# Tuning a minibinder against a Polynucleobacter copper-binding protein

The target is a copper-binding protein from Polynucleobacter, or possibly one domain of it. The site of interest spans several strands and their neighboring loops.

Target sequence: MKKIITLMMCLVSFAVGATEWTKGEIRRVDAENKKVTIKHEEIKSLDMAPMSMVFNVETTEVLKGVNPGDQVEFVAEQKGTKLFAKQLRKIP

The starting minibinder has 83 residues: SEVEEAREVVREAVEFLKRRGARRVIIEVFIEREGGETVFYFNIAIIFSPLLIYEVKMRVPYEDLEEDVFRILEDVLEERENQ

All structures and binding outcomes here come from computation, not measurement. Each variant is made from the template, meaning the best design so far.

## 1. I44V+R71M

The starting design has no reliable placement on the target, so binder Ile44 (strand 2) and Arg71 (helix 2) have no assignable contacts. What do a smaller valine and an uncharged methionine do?

Prediction: The variant ranks about the same, and neither edit is kept. Met71 lies against target Arg28, while Val44 finds no consistent partner.

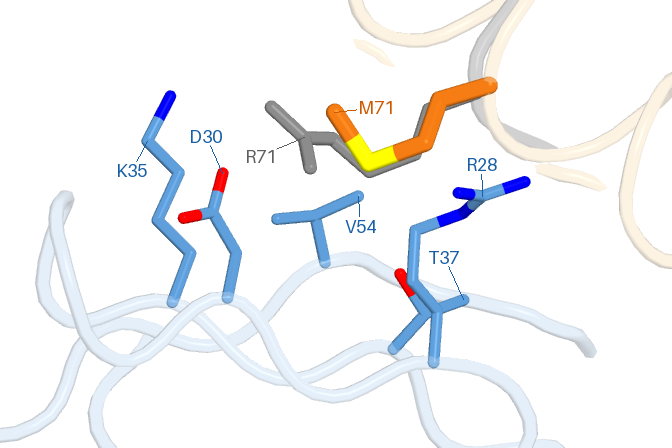
R71M, with the old side chain in gray, the new one in orange, and target Arg28, Asp30, Lys35, Thr37 and Val54 in blue. These views use one predicted model apiece and draw its polar contacts as dashes; the text follows the consensus of the predictions, so the two can differ.

## 2. A45L

Binder Ala45 sits in strand 2, also without assignable contacts. What happens when it grows to leucine?

Prediction: The edit is predicted to be neutral and is dropped. The binder still lacks a dependable position on the target.

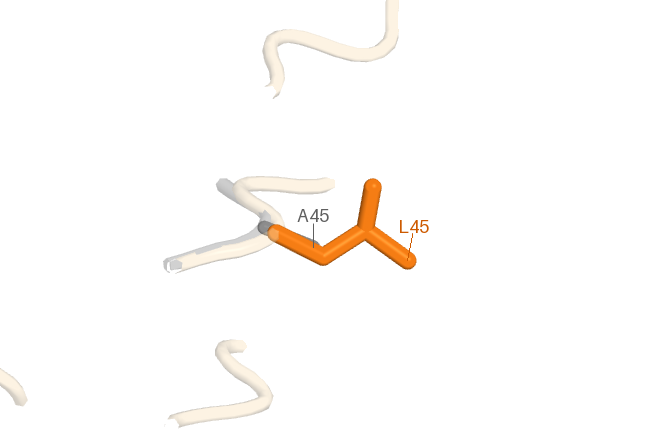
A45L, with no target residue near enough to draw.

## 3. D75G

Binder Asp75 lies in helix 2 of the same unplaced template. What follows from removing its side chain?

Prediction: The variant is predicted to bind far better and becomes the template. The binder now takes up a defined position, with Gly75 just grazing target Arg27. Glycine usually destabilizes a helix, so the likely benefit is clearance: aspartate's bulk or charge may keep the helix from settling against the target.

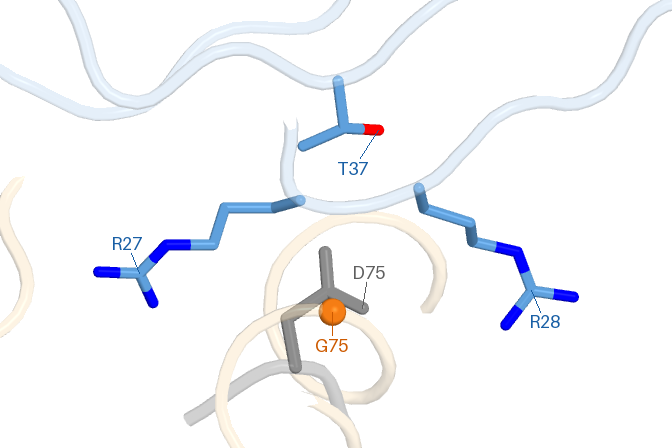
D75G with target Arg27, Arg28 and Thr37.

## 4. E74L

Binder Glu74, in helix 2, rests against target Arg28 and forms a salt bridge with it. How does leucine fare here?

Prediction: It ranks far lower and is discarded. The complex is no longer reliably modelled. Leucine can cover arginine's carbon stem but cannot complement its charge, which suggests that this salt bridge is an anchor.

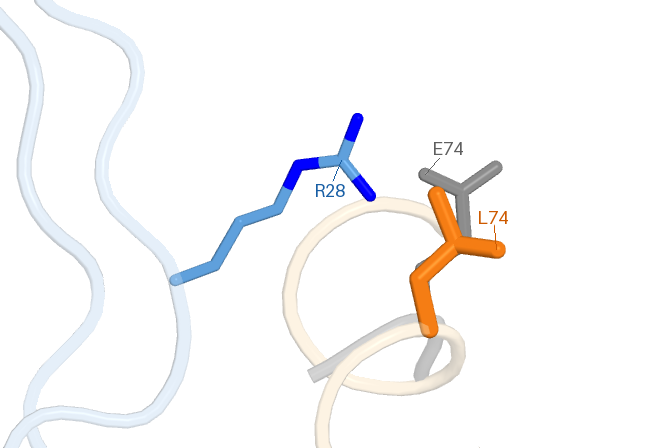
E74L, overlaid on the template's pose, with target Arg28.

## 5. R59I+D68L

Binder Arg59, in strand 3, contacts target Met48 and Met53 and hydrogen-bonds to the backbone of target Thr81. Binder Asp68, in helix 2, touches target Val54. What if both become hydrophobic?

Prediction: The pair is strongly disfavored by the calculation, so the template stands. No trustworthy placement remains. Isoleucine cannot supply arginine's hydrogen bond, a plausible cause, but either edit could be responsible.

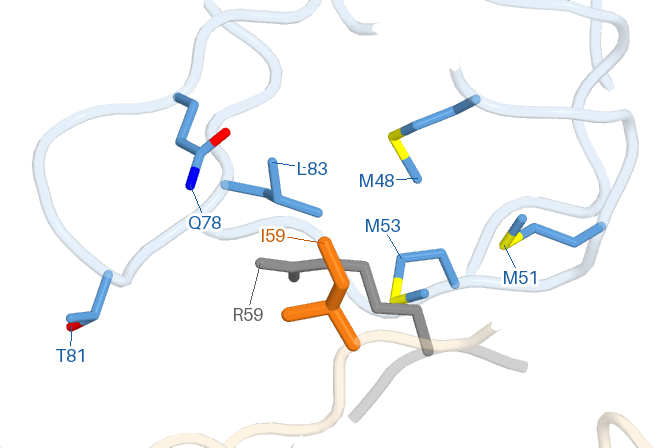
R59I with target Met48, Met53, Thr81 and Leu83.

## 6. R71M

In the current template, binder Arg71 forms a salt bridge with target Asp30 and touches target Val54 and the similarly charged Lys35. What does methionine do in this setting?

Prediction: Predicted binding is improved, and R71M is carried forward. Met71 nestles among target Arg28, Lys35, Val36 and Val54. Binder Glu67 gains a salt bridge to target Lys35, binder Lys57 leaves target Met51, and binder Glu79 is no longer close to target Glu25.

Relief from repulsion and broader nonpolar contact probably outweigh the lost bridge. The same edit brings no gain in variant 1, perhaps because it needs Gly75 to seat the helix, although I44V clouds that comparison.

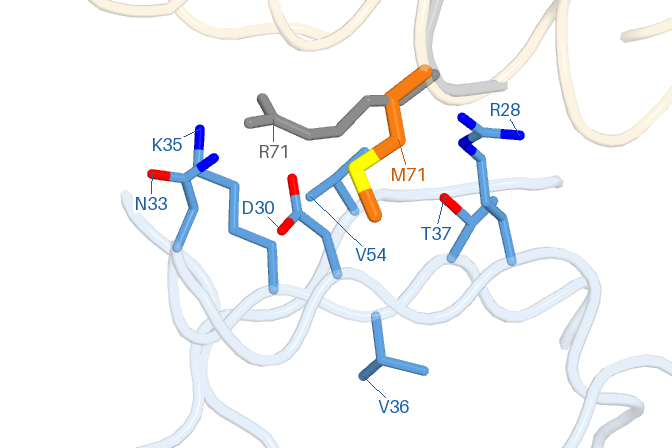
R71M with target Arg28, Asp30, Lys35, Val36 and Val54.

## 7. K57R+I72L

Binder Lys57, in strand 3, shares a backbone hydrogen bond with target Ser52. Binder Ile72, in helix 2, sits against target Thr37, Ser52, Met53 and Val54. How do two conservative edits compare?

Prediction: The variant is predicted to bind worse and is set aside. Both positions keep their partners, and Arg57 and binder Tyr41 add contact with target Met51. Binder Glu79 again approaches target Glu25. That repulsion or leucine's different shape might be the cost, but the contacts do not settle it.

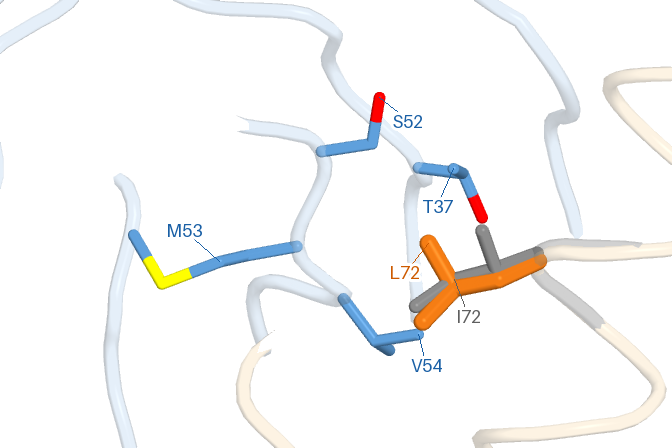
I72L with target Thr37, Ser52, Met53 and Val54.

## 8. E67S+E79D

In helix 2, binder Glu67 forms a salt bridge with target Lys35, and binder Glu79 forms one with target Arg27. What comes of shortening both side chains?

Prediction: The variant ranks higher, and both edits join the template. Ser67 only brushes target Lys35. Asp79 keeps the bridge to target Arg27 and now lies against it, despite the nearby negative charge of target Glu25. Binder Lys57 regains target Met51.

Binder Asp68 now pairs with target Lys35, which may make Glu67 dispensable. Neither edit can be credited alone.

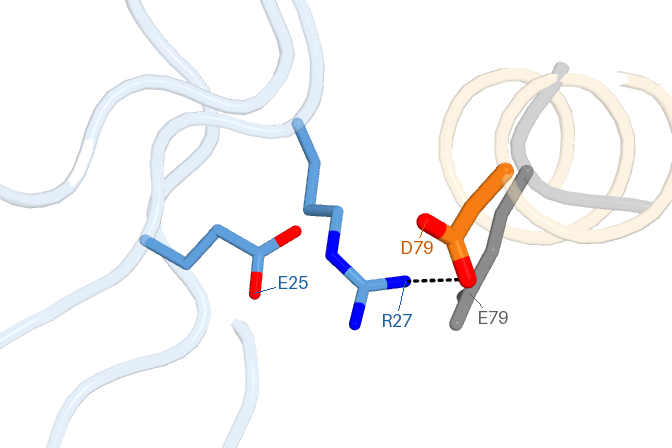
E79D with target Glu25 and Arg27.

## 9. R59S+D68I

Binder Arg59 now touches target Met48, Met53 and Leu83 while bonding to the Thr81 backbone. Binder Asp68 bridges to target Lys35 and contacts Val54. What do serine and isoleucine do in their places?

Prediction: Predicted binding is greatly reduced, and the edits are dropped. The binder loses its defined position. Serine is probably too short to replace arginine, and isoleucine cannot form a salt bridge, so either loss could matter.

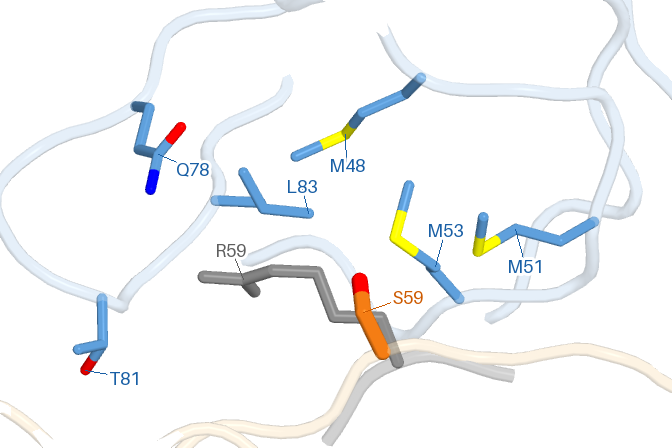
R59S, overlaid on the template's pose, with target Met48, Met53, Thr81 and Leu83.

## 10. V14I+A45L

Neither binder Val14 (helix 1) nor binder Ala45 (strand 2) consistently touches the target. What is the effect of enlarging both?

Prediction: The pair is favored by the calculation and enters the template. Neither new residue has a steady target partner, so contacts do not explain the gain. Better packing within the binder is one possibility. A45L alone is neutral in variant 2, but that unplaced template says little about which edit matters here.

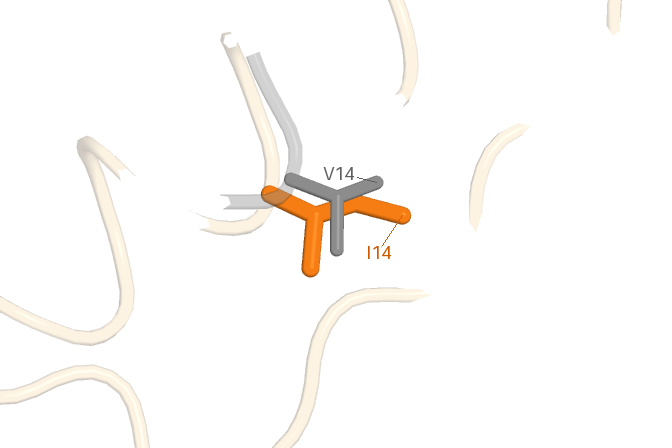
V14I, with no target residue within drawing range.

## 11. R59W+D79N

Binder Arg59 contacts target Met48 and Met53 and bonds to the Thr81 backbone. Binder Asp79 pairs with target Arg27, close to Glu25. How do tryptophan and asparagine perform?

Prediction: The variant is predicted to bind far worse and is not kept. Trp59 touches target Met48, Met53, Thr81 and Leu83 but lacks the hydrogen bond. Asn79 merely skims target Glu25 and Arg27, and binder Asp64 loses its bridge to target Lys82. Nonpolar contact apparently cannot offset these polar losses, though each edit's share is unknown.

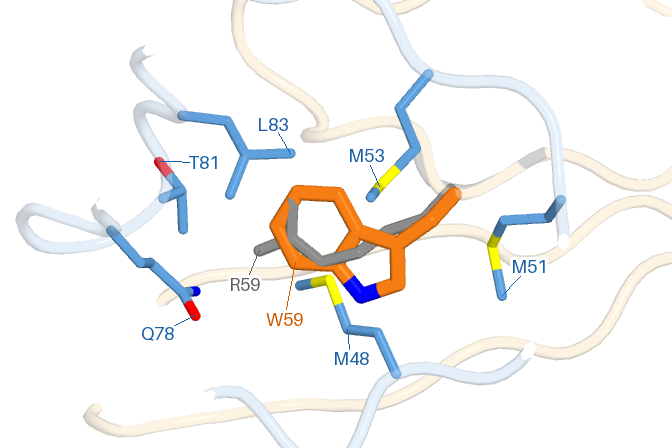
R59W with target Met48, Met53, Thr81 and Leu83.

## 12. F16L

Binder Phe16, in helix 1, has no persistent target contact. What happens when leucine replaces its ring?

Prediction: The edit is predicted to be deleterious, so Phe16 stays. Leu16 also lacks a steady partner, while binder Pro61 gains contact with target Thr81. The interface offers no clear explanation; the ring may support the binder's own fold.

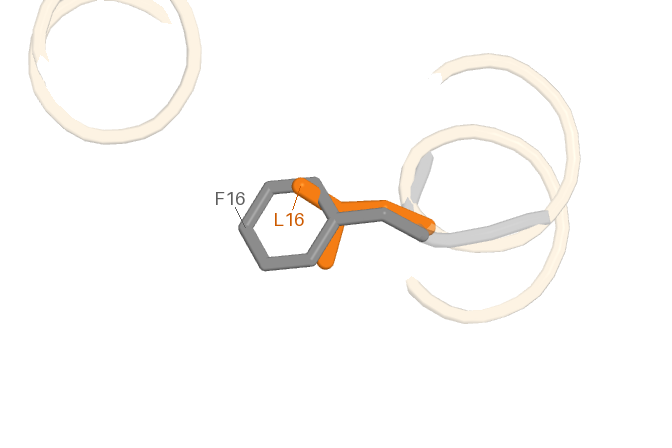
F16L, with no target residue close enough to show.

## 13. R59Y+D64W

Binder Arg59 lies against target Met48 and Met53 and bonds to the Thr81 backbone, while binder Asp64, in a loop, pairs with target Lys82. What if both become aromatic?

Prediction: The variant ranks far lower, leaving the template as it is. No dependable complex emerges. Losing the hydrogen bond, the salt bridge or both could account for this. Arg59 again changes alongside an aspartate, so its own importance remains an inference.

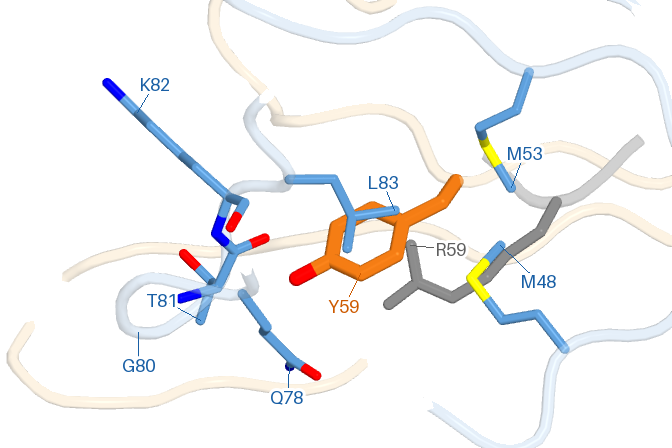
R59Y with target Met48, Met53, Thr81, Lys82 and Leu83.

## 14. M71F

Binder Met71 fits among target Arg28, Lys35, Val36 and Val54. How does phenylalanine, another nonpolar residue, compare?

Prediction: It is strongly disfavored by the calculation, and Met71 remains. Phe71 keeps those neighbors and adds target Asp30 and Thr37, while binder Pro61 reaches target Thr81. A rigid ring probably crowds a space to which flexible methionine can adapt. More contact need not mean a better fit.

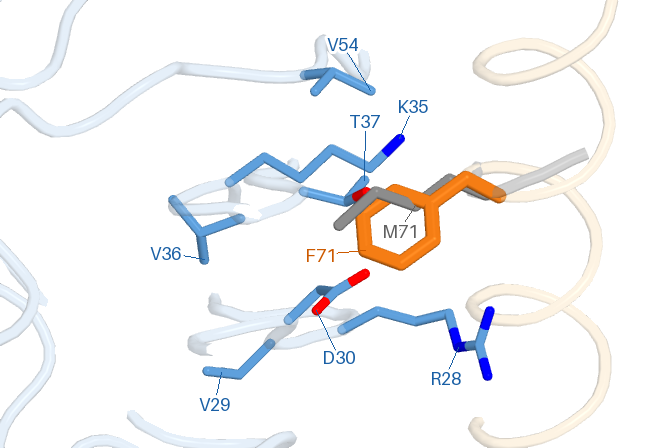
M71F with target Arg28, Asp30, Lys35, Val36, Thr37 and Val54.

## 15. E34L

Binder Glu34, in strand 1, makes only glancing contact with target Gln78 and Thr81. What does leucine do at this edge?

Prediction: Predicted binding is sharply reduced, and the edit is discarded. Leu34 grazes target Gln78, binder Pro61 meets target Thr81, and binder Asp79 loses its bridge to target Arg27. The binder may shift slightly, but these changes do not readily explain so large a drop.

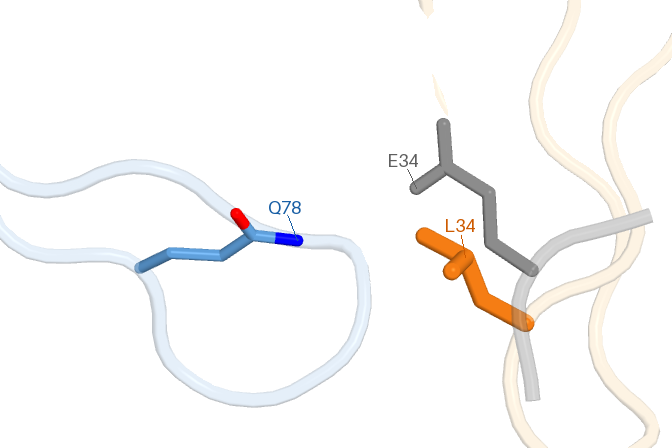
E34L with target Gln78.

## 16. G36A+I44V

Binder Gly36 (a loop) and Ile44 (strand 2) have no regular target partners. What results from adding a carbon to one and removing a carbon from the other?

Prediction: Predicted binding is essentially unchanged, and the template is retained. Neither new residue steadily engages the target. Binder Asp79 loses its bridge to target Arg27 here too, suggesting that this loss alone does not explain variant 15.

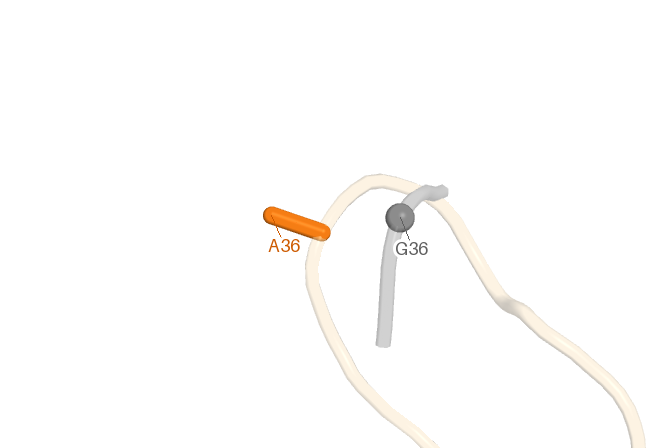
G36A, with no target residue near enough to appear.

## What this target wants from a binder

The best design carries V14I+A45L+E67S+R71M+D75G+E79D. It ranks far above the start, and its interface is confidently predicted.

Final sequence: SEVEEAREVVREAIEFLKRRGARRVIIEVFIEREGGETVFYFNILIIFSPLLIYEVKMRVPYEDLESDVFMILEGVLEDRENQ

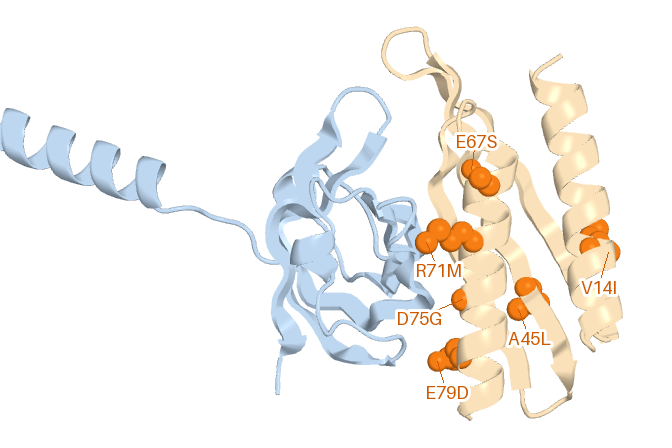
The final complex, with the target in pale blue, the binder in pale orange, and side chains that differ from the start as orange spheres.

The predictions favor a binder helix with a compact nonpolar center. Gly75 appears to allow close approach, flexible Met71 fits between target Arg28 and Lys35, and binder Ile72 covers target Thr37 and Ser52 through Val54. Around this center, acidic binder residues meet the target's positive charges: Glu74 and Glu78 pair with Arg28, Asp68 with Lys35, Asp79 with Arg27, and loop residues Glu63 and Asp64 with Lys82. Among these, only Glu74 is tested alone, and the Asp79 bridge appears expendable.

The binder's strands supply the rest. Its Lys57 bonds backbone to backbone with target Ser52, and its Glu37 and Val39 rest against target Thr81. At binder position 59, the predictions appear to favor arginine, which can lie along target Met48 and Met53 while donating a hydrogen bond to the Thr81 backbone.

The calculation disfavors aspartate at binder position 75, arginine or phenylalanine at 71, leucine at 74 or 34, K57R+I72L, and every tested pair that replaces Arg59. Away from the interface, it favors keeping Phe16 and combining Ile14 with Leu45. Overall, the predictions favor a close fit with complementary charges over added hydrophobic bulk at the interface.